# Fitting a nanobody to a helix-turn-helix protein

How do you grip a surface where oily side chains lie right beside charged ones? A binder has to cover the first kind without leaving the second short of water or a partner. That is the problem posed by our target, a helix-turn-helix domain-containing protein from Bacillota.

Here is the target: MRLSEEDKKCIKILYRNGLNVKETEKLLNNDFSKDAIKKHIYRHLNEFRNEHIINISLNKNKLKKEFKNIIKNNF

And here is our starting nanobody: QVQLQESGGGLVEAGGSLRLSCLGSGLISDFLQVGWFRQAPGKEREFVASIFVSSGKTNYADSVKGRFTISRDNAKNTVYLQMSSLKPEDTAVYYCAGRDLLFNKVWGQGTQVTVSS

We number residues sequentially along each chain, without an antibody scheme. Every structure here is computed, and every outcome comes from comparing predicted interfaces, not from measurement. The starting nanobody is our first running best.

## 1. S29N and K105Q

The binder's Ser29, in CDR1, grazes target Glu6 and Lys9. Its Lys105, in CDR3, pairs with target Glu66 and rests on Phe75. When S29N and K105Q are modeled, the complex is destabilized. No reliable binding arrangement emerges, though the missing positive charge is a plausible cause.

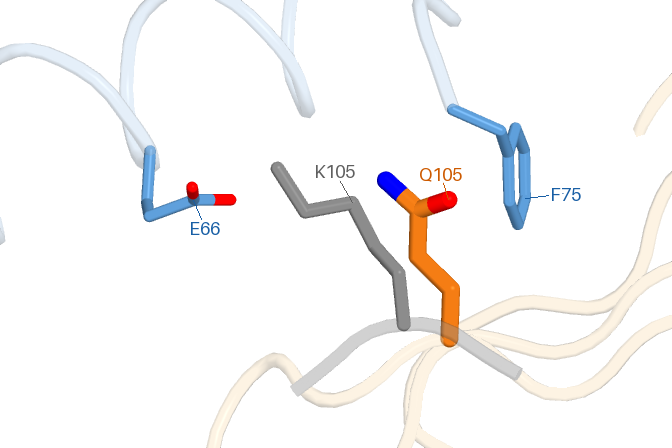
K105Q beside target Glu66 and Phe75, with the old side chain gray, the new one orange and target residues blue. Throughout, dashed lines are the polar contacts of just the one model drawn; the text follows the consensus of the predictions, so the two can differ.

## 2. S29F and N59S

Next we change Ser29 alongside CDR2's Asn59, which leans on target Asn73. Judged against the running best, this variant's predicted hold is about the same. Phe29 only brushes target Lys9, and Ser59 hardly reaches Asn73, so perhaps neither position bears much load. We keep the start.

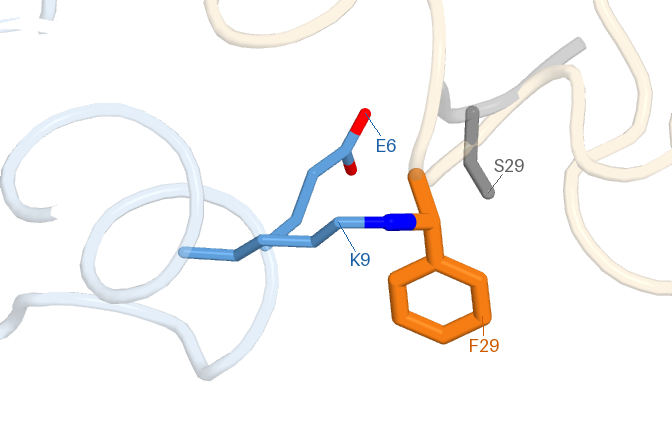
S29F near target Glu6 and Lys9.

## 3. Q33S and G35L

In CDR1, Gln33 hydrogen-bonds to target Asn73 and lies against Phe75, which the binder's Gly35 just reaches. The variant's predicted grip is looser than before, and its placement is uncertain. Serine may be too short to replace glutamine, with leucine failing to compensate.

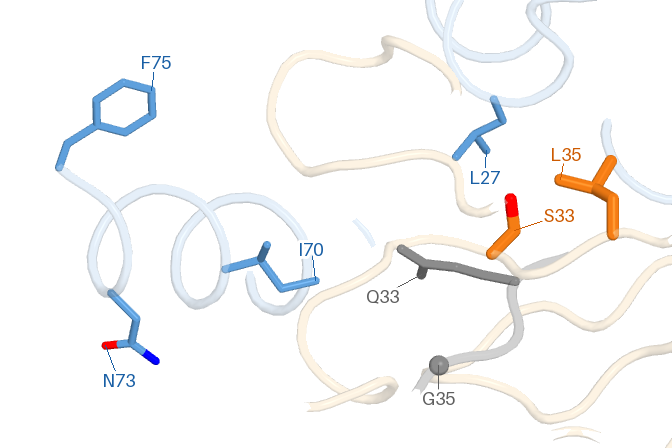
Q33S and G35L with target Leu27, Ile70, Asn73 and Phe75.

## 4. S50L and A97Y

CDR2's Ser50 hydrogen-bonds to target Asn73, while CDR3's Ala97 sits against target Phe75. With S50L and A97Y, predicted binding comes out far weaker than for the running best. We have no dependable contacts to read, but leucine lacks serine's hydroxyl, and tyrosine may crowd Phe75.

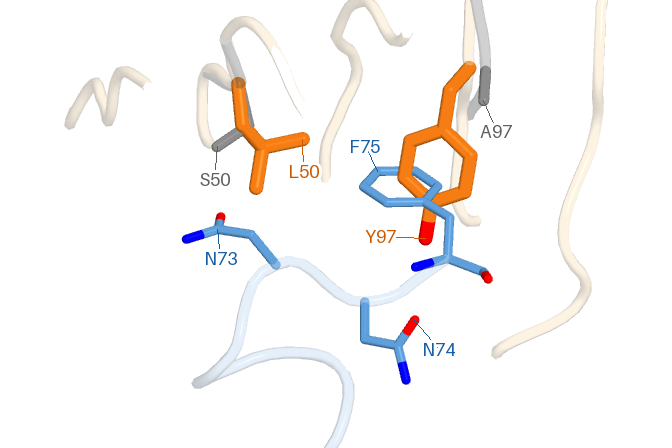
S50L and A97Y overlaid on the earlier pose, with target Asn73, Asn74 and Phe75.

## 5. L32M and G35Y

Back in CDR1, Leu32 touches target Leu27 and Ile70, and the binder's Gly35 skims target Phe75. When L32M and G35Y are modeled, the complex's stability is essentially unaffected. Met32 keeps both partners, and Tyr35 meets Phe75, but the binder's Gln33 loses Asn73 and Phe75. It looks like an even trade, and the start stays.

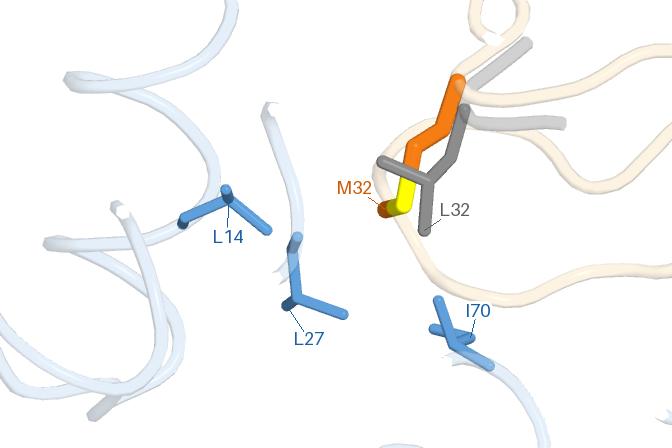
L32M with target Leu14, Leu27 and Ile70.

## 6. L101I and L102F

In CDR3, Leu101 rests on target Cys10 and Ile13, while its neighbor Leu102 grazes target Ile13, Asn17 and Lys62. Against the running best, the variant's predicted hold is looser, with no settled placement. Both substitutions remain hydrophobic, so shape may be the difficulty.

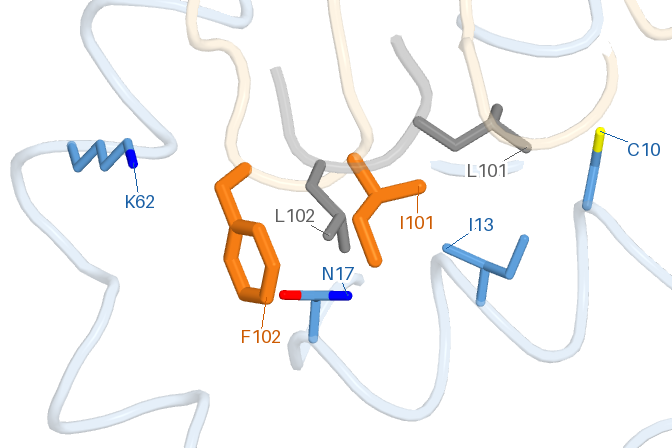
L101I and L102F with target Cys10, Ile13, Asn17 and Lys62.

## 7. L32F and L101N

These binder leucines cover separate target patches: Leu27 and Ile70 for the first, Cys10 and Ile13 for the second. The variant's computed grip is looser than before. Its geometry is unresolved, but either a bulkier ring or a polar amide could disturb those oily contacts.

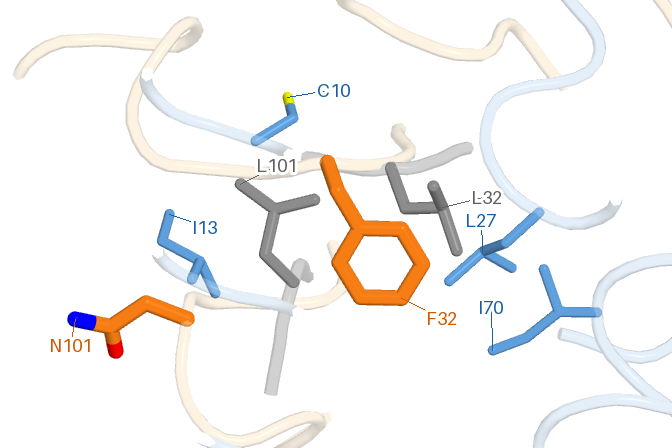
L32F and L101N with target Cys10, Ile13, Leu27 and Ile70.

## 8. S54R and R99Y

CDR2's Ser54 hydrogen-bonds to target Asp7. CDR3's Arg99 forms a salt bridge with target Glu66, touches Ile70 and Phe75, and bonds to the Asn74 backbone. With S54R and R99Y, predicted binding comes out stronger, and we carry both forward.

Arg54 makes salt bridges with target Glu6 and Asp7, hydrogen-bonds to Ser4 and lies along Cys10. Tyr99 hydrogen-bonds to target Glu66 and nestles against Asn69, Ile70 and Phe75. Some contacts go, including binder Arg72's bridge to Glu6. A long cation seems suited to the acidic patch, and a hydroxyl-bearing ring to the mixed one, but we cannot divide the credit.

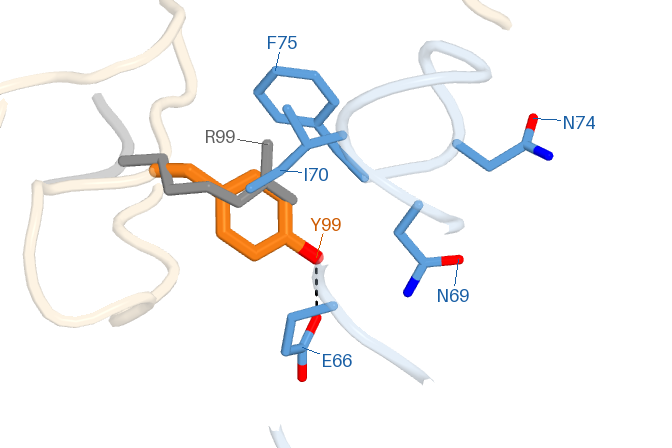
R99Y with target Glu66, Asn69, Ile70, Asn74 and Phe75.

## 9. S29N and L102D

The binder's Ser29 now has no steady partner, and its Leu102 only skims target Ile13, Asn17 and Lys62. When S29N and L102D are modeled, the complex is stabilized, giving a new running best.

Asn29 hydrogen-bonds to target Glu6. Asp102 bonds to target Asn17 and makes a backbone hydrogen bond with Lys62, while binder Leu101 gains one with Asn17. Together, the substitutions probably turn idle positions into useful polar contacts.

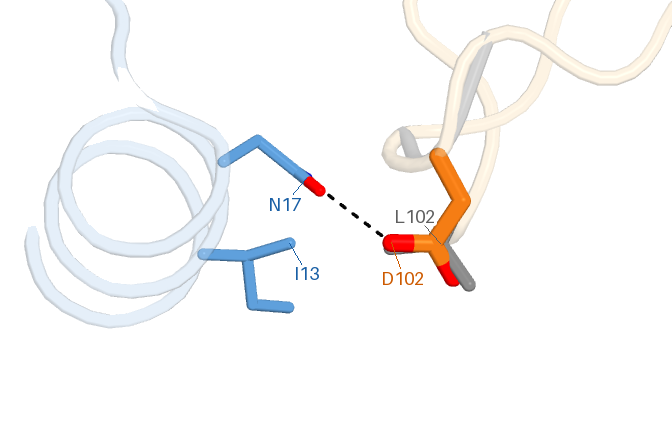
L102D beside target Ile13 and Asn17.

## 10. K57Y and A97V

CDR2's Lys57 lies against the target's own Asn29, and binder Ala97 against target Phe75. Judged against the running best, this variant's predicted hold is far looser. It cannot be placed reliably. Even valine may be too large beside Phe75, though Tyr57 could equally be responsible.

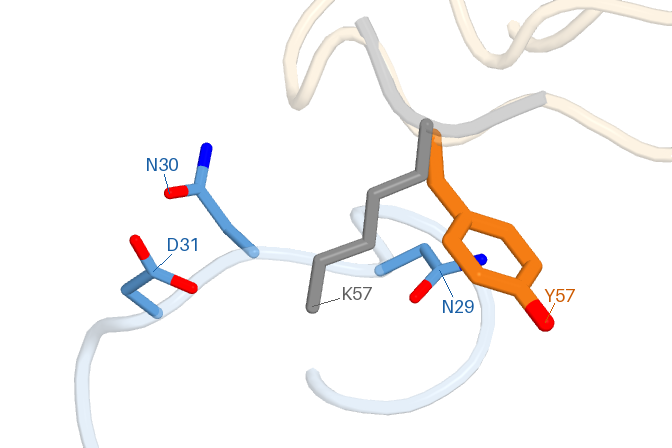
K57Y overlaid on the earlier pose, with target Asn29, Asn30 and Asp31.

## 11. F31L and Q33K

CDR1's Phe31 has no consistent target contact, whereas Gln33 still meets target Asn73 and Phe75. The variant's predicted grip is tighter than before, so both substitutions stay.

Lys33 keeps those partners, lies along target Ile70 and hydrogen-bonds to its backbone. Binder Leu101 also reaches target Leu14, although target Glu6 loses its hydrogen bond and salt bridge to binder Asn29 and Arg54. Lysine's long chain and donor tip plausibly help, but Leu31 might contribute indirectly.

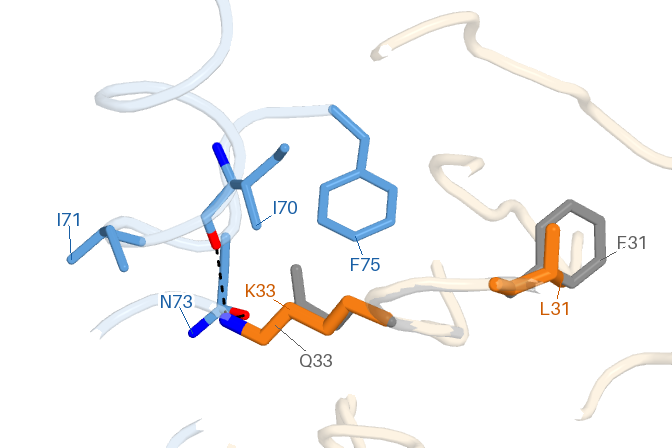
Q33K and F31L with target Ile70, Ile71, Asn73 and Phe75.

## 12. F52S and N104G

CDR2's Phe52 covers target Leu27 and Asn29, and CDR3's Asn104 hydrogen-bonds to target Lys62. With F52S and N104G, predicted binding comes out far weaker. The nanobody now sits differently: Ser52 bonds to the backbone of target Phe75, and Gly104 brushes target Lys26, Leu27 and Asn29. Trimming both side chains may remove supports for the earlier orientation.

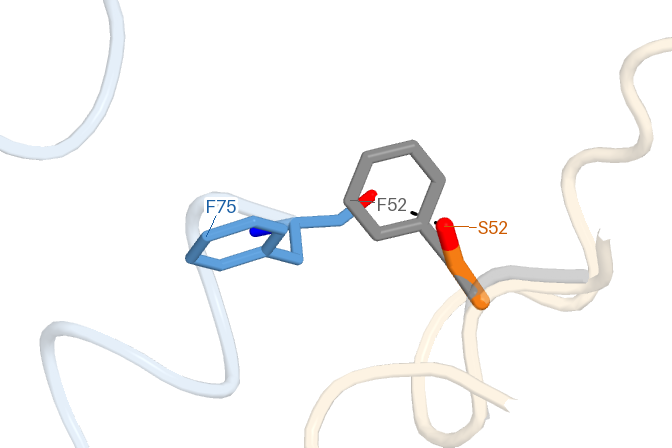
F52S near target Phe75, with the old binder overlaid on the variant's pose.

## 13. K33I and G98L

Binder Lys33 engages target Ile70, Asn73 and Phe75, while CDR3's Gly98 scarcely meets Phe75. When K33I and G98L are modeled, the complex is strongly destabilized, leaving no trustworthy arrangement. Isoleucine's side chain cannot donate hydrogen bonds, and replacing glycine may strain the loop.

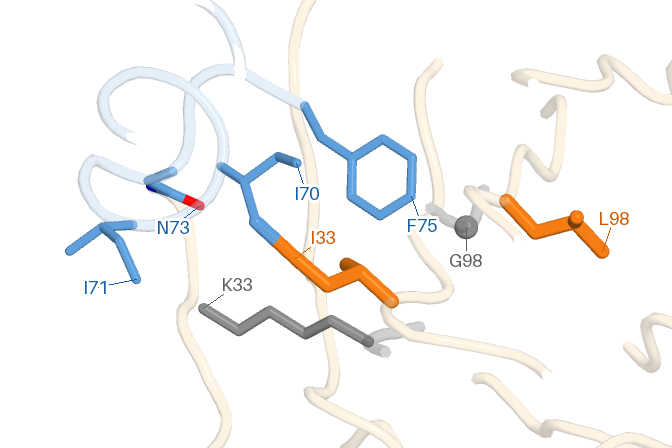
K33I and G98L with target Ile70, Ile71, Asn73 and Phe75.

## 14. R54Y and Y99I

Binder Arg54 pairs with target Asp7 and bonds to Ser4. Binder Tyr99 bonds to target Glu66 and touches Ile70 and Phe75. The variant's predicted grip is far looser than before, with its position unclear. Losing the charge, the hydroxyl-bearing ring or both could explain this.

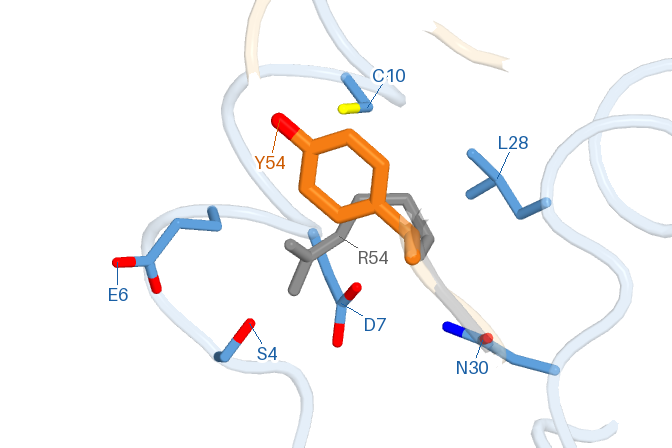
R54Y overlaid on the earlier pose, with target Ser4, Glu6, Asp7 and Cys10.

## 15. D30E and F103P

CDR1's Asp30 forms a salt bridge with target Lys9. CDR3's Phe103 sits among target Leu14, Leu19, Leu27, Leu63 and Glu66. Against the running best, the variant's predicted hold is far looser, and no convincing complex forms. Glutamate preserves the charge, so suspicion falls on proline, which removes the aromatic ring and constrains the backbone.

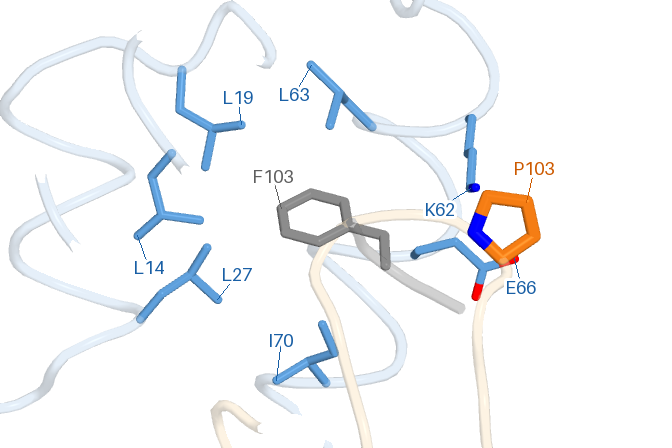
F103P overlaid on the earlier pose, with target Leu14, Leu19, Leu27 and Leu63.

## 16. K33Y and S50L

The binder's Lys33 and Ser50 both hydrogen-bond to target Asn73. With K33Y and S50L, predicted binding comes out far weaker than for the running best. The new contacts are uncertain, but added bulk could deprive Asn73 of both partners.

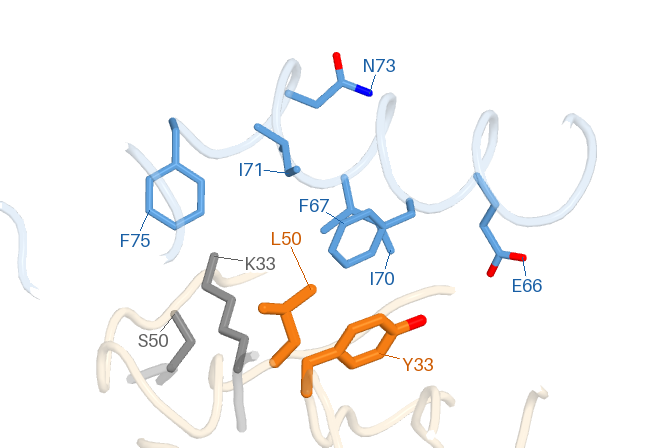
K33Y and S50L with target Ile70, Asn73 and Phe75.

## 17. L32Y and A97L

Binder Leu32 now touches target Leu14 and Leu27, and binder Ala97 still meets target Phe75. When L32Y and A97L are modeled, the complex is greatly destabilized and has no clear geometry. Crowding seems likely: every design enlarging Ala97 fares far worse, although none changes it alone.

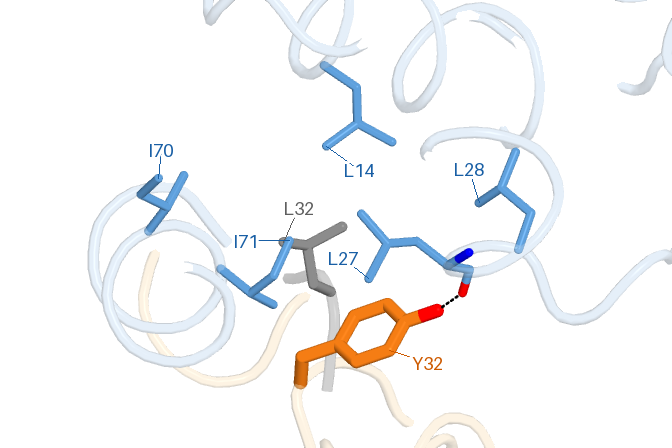
L32Y with target Leu14, Leu27, Leu28, Ile70 and Ile71.

## What this target asks of a binder

The overall best is design 11, which carries S29N, F31L, Q33K, S54R, R99Y and L102D. It is predicted to bind far better than the start, through a confidently modeled interface.

Here is its sequence: QVQLQESGGGLVEAGGSLRLSCLGSGLINDLLKVGWFRQAPGKEREFVASIFVRSGKTNYADSVKGRFTISRDNAKNTVYLQMSSLKPEDTAVYYCAGYDLDFNKVWGQGTQVTVSS

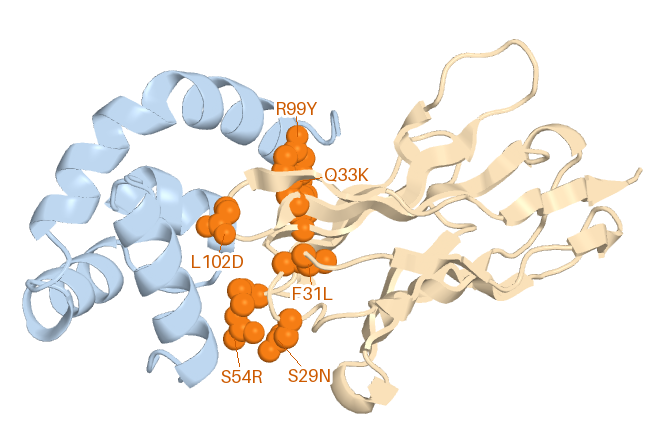
The final complex, with the target pale blue, the binder pale orange and the substituted side chains as orange spheres.

Because substitutions come in pairs, our lessons about single positions are inferences. The predictions favor a hydrophobic center, with binder Phe103, Leu32, Phe52 and Leu101 covering the target's leucine-rich face. They favor a small Ala97, alongside framework Phe37 and Trp107, against target Phe75.

Around that center, they favor matched polar groups on the binder: Arg54 for the target's acidic patch, Asp30 for its Lys9, Tyr99 for its Glu66, Lys33 and Ser50 for its Asn73, and Asp102 and Asn104 for its Asn17 and Lys62.

What should we avoid? The predictions argue against adding bulk at binder positions 50 and 97, putting aromatic rings at 32, removing them from 52, 99 or 103, and giving up the long hydrogen-bond donors at 33 and 54.